Side-chain replacements in a nanobody against a DUF1643 domain-containing protein

The target, a DUF1643 domain-containing protein: MGDTLDVFPTEVKASATISRCGAYRYRLERQWDSEKAKVAFLMLNPSIADACQDDPTIRRCIGFARAWGHGGLIVGNLFALRSTDPKALYDHPDPIGPDNDRHLLSIAQSARKIICAWGTHGTLHDRGREVAERLAFFNPAALKLTADGHPVHPLYVAASTQPKEYFAR

The starting nanobody, numbered sequentially along its chain: EVQLVESGGGLVQAGGSLRLSCAASGFTLDNYLMYWYRQAPGKQRVVVASIDIEGGTDYSNSVKGRFTISRDNAKNTVYLQMNSLKPEDTAVYYCARPEMIIGGEKLHWGQGTQVTVSS

Nothing here is measured: all structures and changes in binding are computed predictions.

1. What happens when the nanobody has tyrosine in place of Ile53, serine in place of Asp58 and glutamine in place of Gly103? Prediction: It is expected to bind far more weakly. Ile53 originally rests on target Ala158, and Asp58 on target Thr4 and Leu5, while Gly103 grazes the target near Asn45. Glutamine might crowd that spot, but the variant has no reliable modelled complex to show this. The starting nanobody remains the working design.

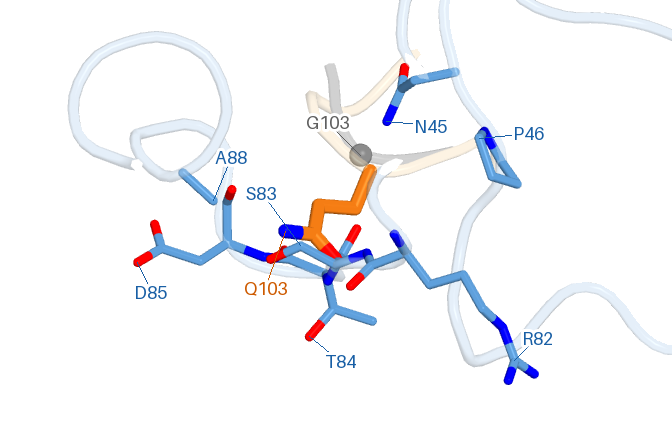
Glutamine in place of Gly103, overlaid on the earlier pose near target Asn45 and Ser83, with the old residue gray, the new one orange and the target blue. In every panel, a dashed line is a polar contact in that particular model; the text follows the consensus of the predictions, so the two can differ.

2. What about glutamate in place of Leu33, leucine in place of Asp58 and serine in place of Gly104? Prediction: The set is expected to hurt badly and is dropped. The nanobody's Leu33 lies against target Arg60, where glutamate could in principle form a salt bridge. Yet no dependable binding arrangement emerges, and the three effects cannot be separated.

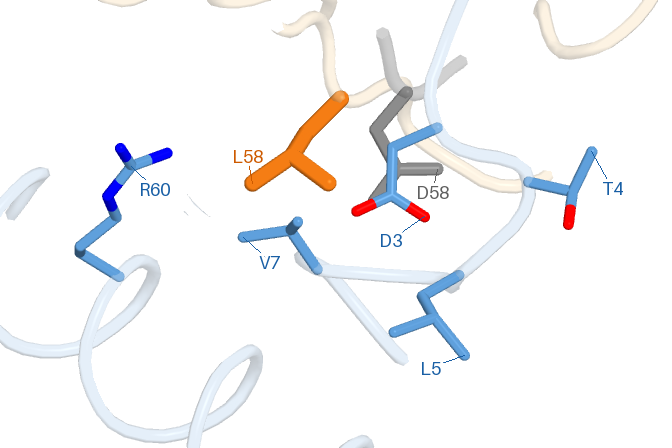
Leucine in place of Asp58, near target Thr4 and Leu5.

3. How does the nanobody fare with valine in place of Tyr32, valine in place of Asp52 and tyrosine in place of Met100? Prediction: Predicted affinity decreases sharply, so the working design stays. Its Tyr32 and Met100 both touch target Tyr156, while Asp52 forms a salt bridge with target Arg60 and a hydrogen bond to the backbone of target Ala159. Valine's side chain can make neither bond, a plausible cost, though the new contacts are uncertain.

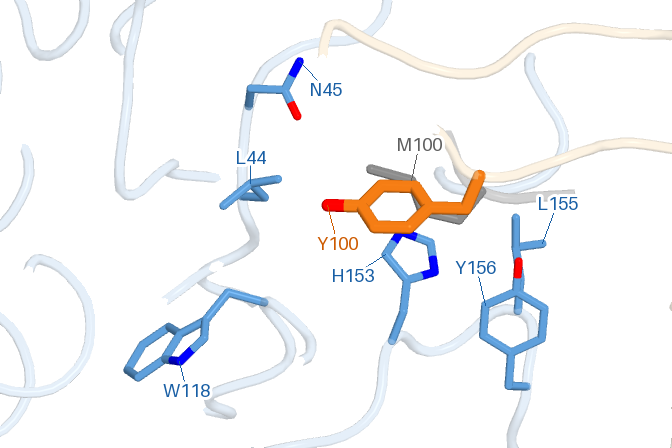
Tyrosine in place of Met100, near target Leu44, His153 and Tyr156.

4. What comes of leucine in place of Ile53 and aspartate in place of Glu105? Prediction: The nanobody is predicted to bind more tightly, and this becomes the working design. Where Ile53 meets only target Ala158, leucine also reaches Tyr156 and Val157. The shorter Asp105 stops packing against target Thr57 but keeps the hydrogen bonds to it, and still sits near the like charge of target Asp55. Broader nonpolar contact may explain the gain, although neither replacement is tried alone.

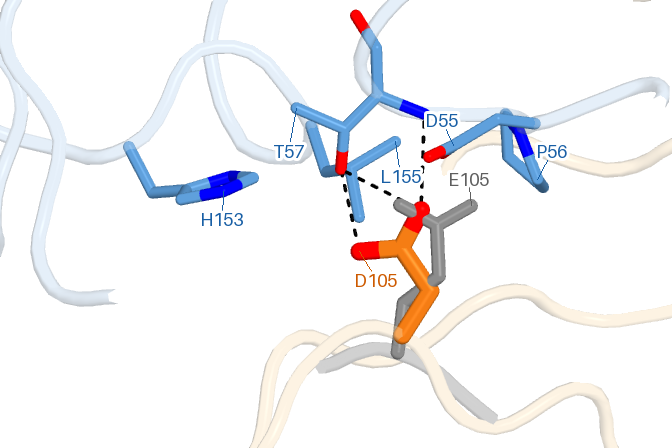
Aspartate in place of Glu105, beside target Asp55, Pro56 and Thr57.

5. What is the effect of asparagine in place of Met100 and leucine in place of Ile102? Prediction: This pair is expected to hurt greatly and is set aside. In the working design, Met100 lies against target Leu44, His153 and Tyr156, and Ile102 against target Pro86, Leu89, Tyr90 and His121. The variant cannot be placed reliably, so contacts do not explain the loss.

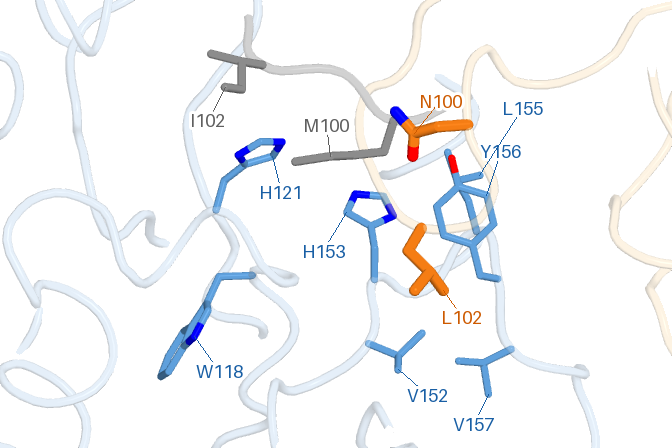
Asparagine in place of Met100 and leucine in place of Ile102, overlaid on the earlier pose near target His121, His153 and Tyr156.

6. What follows from isoleucine in place of Leu53, alanine in place of Pro98 and glutamate in place of Asp105? Prediction: Much weaker binding is predicted, and the working design stands. Position 53 loses target Tyr156, position 98 loses target Pro56, and position 105 loses its hydrogen bond to the backbone of target Thr57. Because this also undoes step 4, the alanine cannot be singled out.

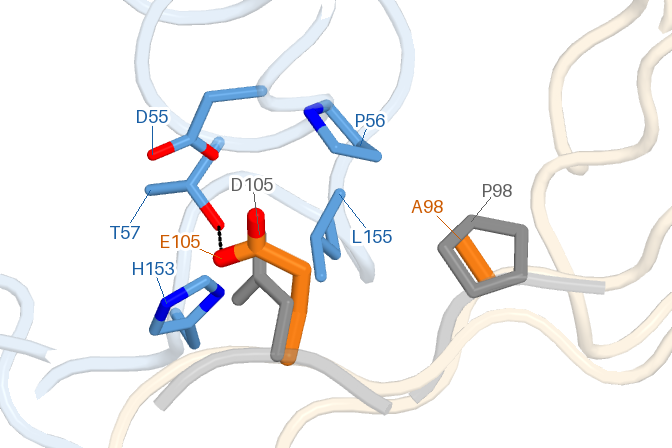
Glutamate in place of Asp105 and alanine in place of Pro98, near target Pro56, Thr57 and Leu155.

7. How about isoleucine in place of Leu33, tryptophan in place of Tyr35 and threonine in place of Asp58? Prediction: Predicted affinity decreases steeply, and none is kept. The working design's Tyr35 touches target Pro56 and hydrogen-bonds to target Arg59. Tryptophan is bulkier and lacks the hydroxyl, so it may suit this helix poorly, but there is no trustworthy pose to check.

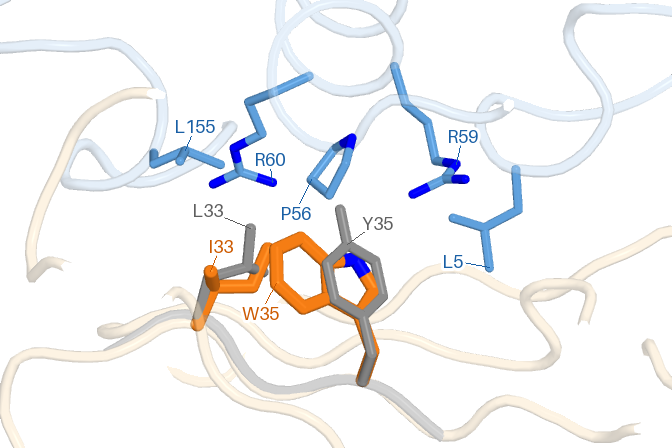
Tryptophan in place of Tyr35 and isoleucine in place of Leu33, overlaid on the earlier pose near target Pro56, Arg59 and Arg60.

8. What if the nanobody carries tryptophan in place of Tyr35, phenylalanine in place of Asp52 and phenylalanine in place of Leu107? Prediction: It is predicted to bind much more weakly and is discarded. Tyr35 and Leu107 both lean on target Pro56, which larger rings might crowd, and phenylalanine cannot reproduce Asp52's salt bridge to target Arg60. Where this variant would sit is unresolved.

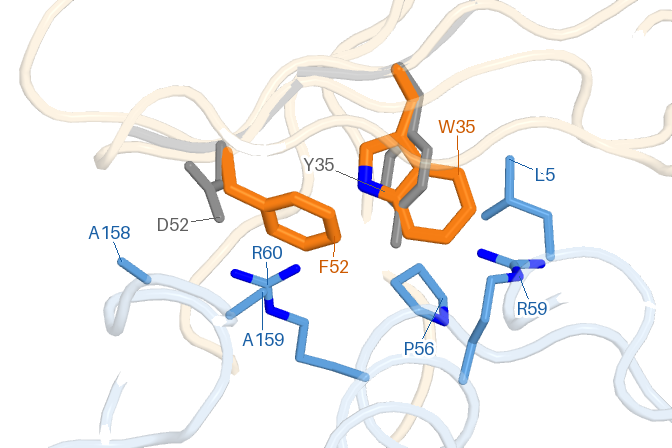
Phenylalanine in place of Asp52 and tryptophan in place of Tyr35, overlaid on the earlier pose near target Pro56, Arg60 and Ala159.

9. What results from proline in place of Leu53, leucine in place of Met100 and glutamate in place of Asp105? Prediction: A large decrease in predicted affinity leaves the working design as it is. Its Leu53 covers target Tyr156 through Ala158, and proline could shrink that contact or bend the nanobody's loop. Without a credible complex, this is conjecture.

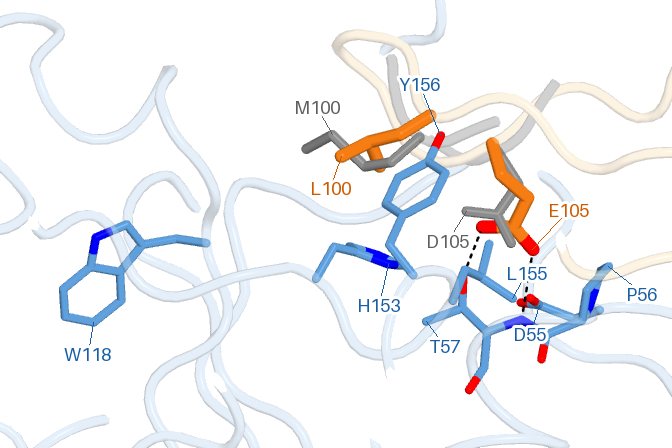
Glutamate in place of Asp105 and leucine in place of Met100, near target Thr57, His153 and Tyr156.

10. How do aspartate in place of Ser50 and aspartate in place of Glu99 affect binding? Prediction: They are expected to hurt severely and are not kept. The nanobody's Ser50 has no consistent target contact, and Glu99 only brushes target Leu155 and Tyr156. These slight contacts do not explain why the variant finds no clear pose.

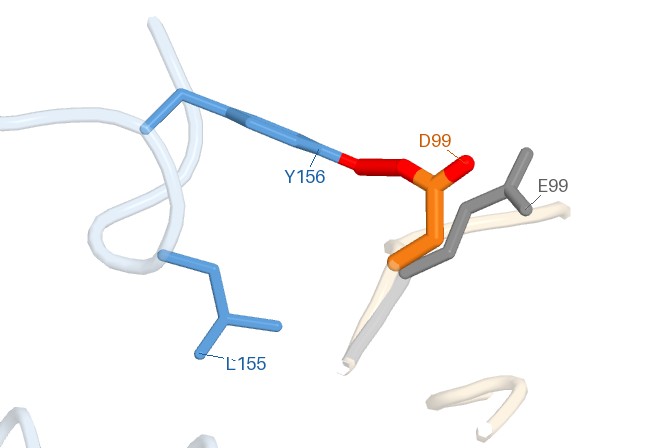
Aspartate in place of Glu99, beside target Leu155 and Tyr156.

11. What about aspartate in place of Ser50, leucine in place of Ile102 and arginine in place of Gly103? Prediction: Far weaker binding is expected, so the working design is unchanged. Its Gly103 makes a backbone hydrogen bond to target Asn45, and arginine might disturb a turn that glycine allows. The variant's placement is uncertain, however, and Asp50, shared with step 10, is also a suspect.

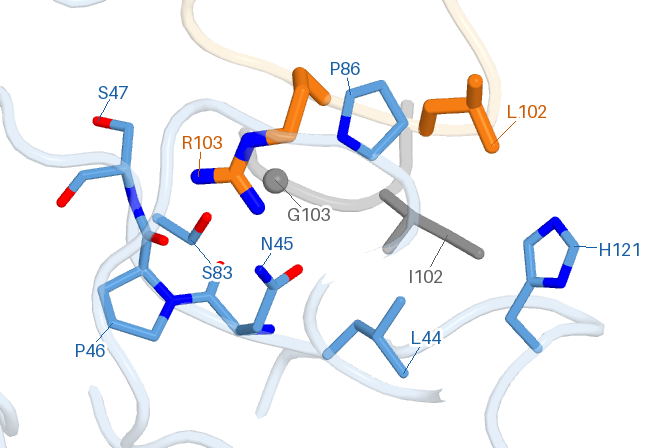
Arginine in place of Gly103 and leucine in place of Ile102, overlaid on the earlier pose near target Asn45, Pro86 and His121.

12. What happens with alanine in place of Pro98, asparagine in place of Met100 and leucine in place of Ile102? Prediction: Predicted affinity increases, and all three enter the working design. Asn100 gives up methionine's packing against target Leu44 and Tyr156, but gains a hydrogen bond to target His153 and keeps the backbone bond to Tyr156. Leu102 holds target Pro86, Tyr90 and His121 while losing Leu89, and Ala98 only skims target Pro56 and Leu155. Elsewhere, Leu53 loses target Val157 and Ala158, and Gly103 its bond to target Asn45. Only Ala98 separates this variant from step 5, so it makes the difference in this setting. Perhaps removing the rigid proline lets the CDR3 loop seat the other two replacements, which are absent in step 6.

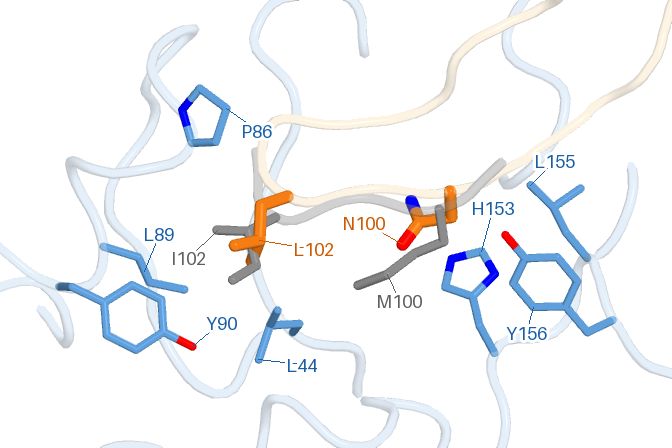
Asparagine in place of Met100 and leucine in place of Ile102, near target Pro86, Tyr90, His153 and Tyr156.

13. What comes of glutamine in place of Asp58, aspartate in place of Ala98 and glutamine in place of Gly103? Prediction: The combination is expected to hurt greatly and is dropped. The nanobody's Asp58 now has no stable target contact, and the other two positions touch only lightly. A charge near the target's nonpolar Pro56 and Leu155 could be costly, but no reliable structure settles the cause.

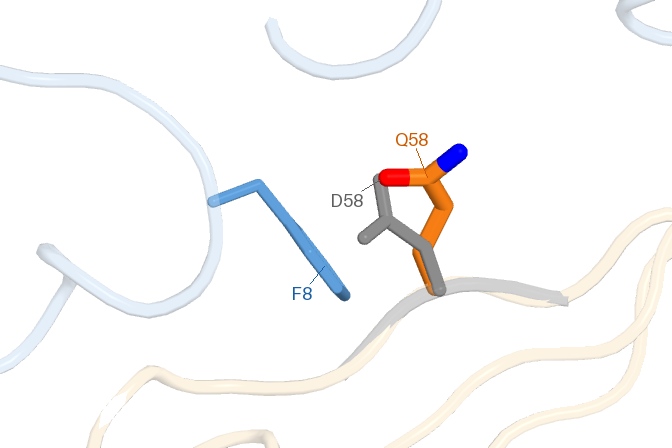
Glutamine in place of Asp58, overlaid on the earlier pose near target Phe8.

14. How does the nanobody fare with serine in place of Asp52, phenylalanine in place of Tyr59 and glycine in place of Ala98? Prediction: It is predicted to bind far more weakly, and the working design stays. Serine lacks the charge that pairs Asp52 with target Arg60, and glycine may loosen CDR3 too much, while Tyr59 has no lasting contact to lose. The new interface cannot be modelled with confidence.

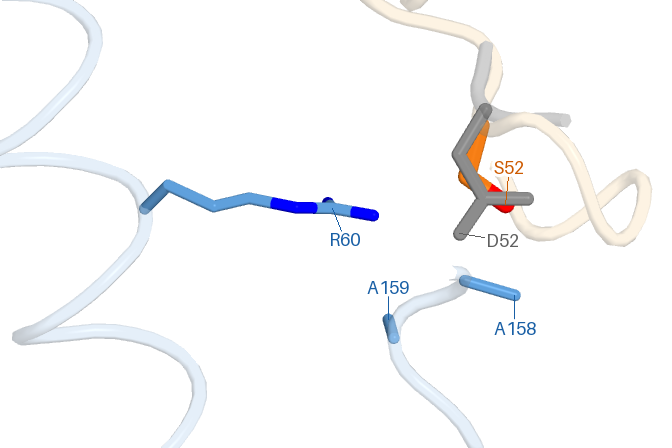
Serine in place of Asp52, overlaid on the earlier pose near target Arg60, Ala158 and Ala159.

15. What is the effect of tyrosine in place of Ser50 and isoleucine in place of Asp52? Prediction: Predicted affinity decreases greatly, and neither is kept. Isoleucine cannot make Asp52's polar bonds to target Arg60 and Ala159, and tyrosine adds bulk nearby. Either could be why no convincing complex appears.

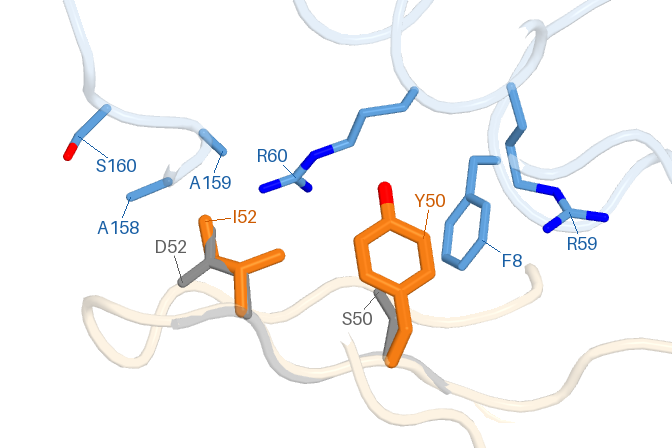
Isoleucine in place of Asp52 and tyrosine in place of Ser50, overlaid on the earlier pose near target Arg59, Arg60 and Ala159.

The best design comes from step 12 and carries Leu53, Ala98, Asn100, Leu102 and Asp105. Its interface is confidently modelled, and it is predicted to bind far more tightly than the starting nanobody.

Its sequence: EVQLVESGGGLVQAGGSLRLSCAASGFTLDNYLMYWYRQAPGKQRVVVASIDLEGGTDYSNSVKGRFTISRDNAKNTVYLQMNSLKPEDTAVYYCARAENILGGDKLHWGQGTQVTVSS

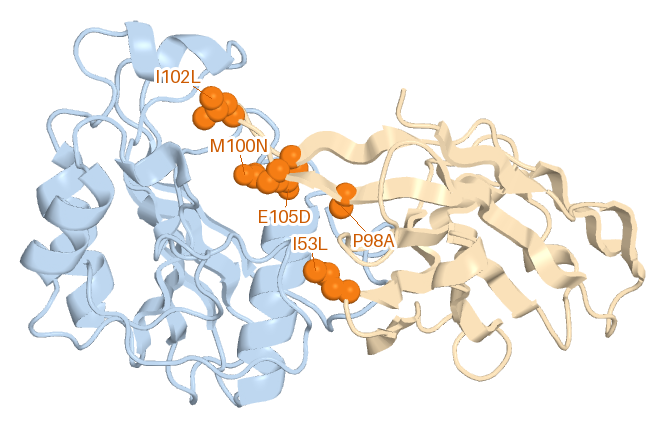
The whole final complex, with the target pale blue, the nanobody pale orange and the side chains that differ from the start as orange spheres.

What does this target want from a binder? The predictions favor aspartate at nanobody position 52, linking target Arg60 and the Ala159 backbone. Every variant without it fares much worse, though each carries other replacements too. Along the target's Pro56 to Arg60 stretch, they favor hydrogen bonds from the nanobody's Asp105 and Tyr35, with nonpolar packing from Leu33 and Leu107. Nearby, the nanobody's Tyr37 bonds to target Asp54.

Against target Tyr156, the predictions favor the nanobody's aromatic Tyr32 and nonpolar Leu53. In CDR3 they favor a combination: small Ala98, polar Asn100 facing target His153, and Leu102 against target Pro86, Tyr90 and His121. They argue against taking those last two while keeping Pro98. Less certainly, since these replacements come in groups, they disfavor tryptophan at 35, aspartate or tyrosine at 50, and long side chains in place of Gly103.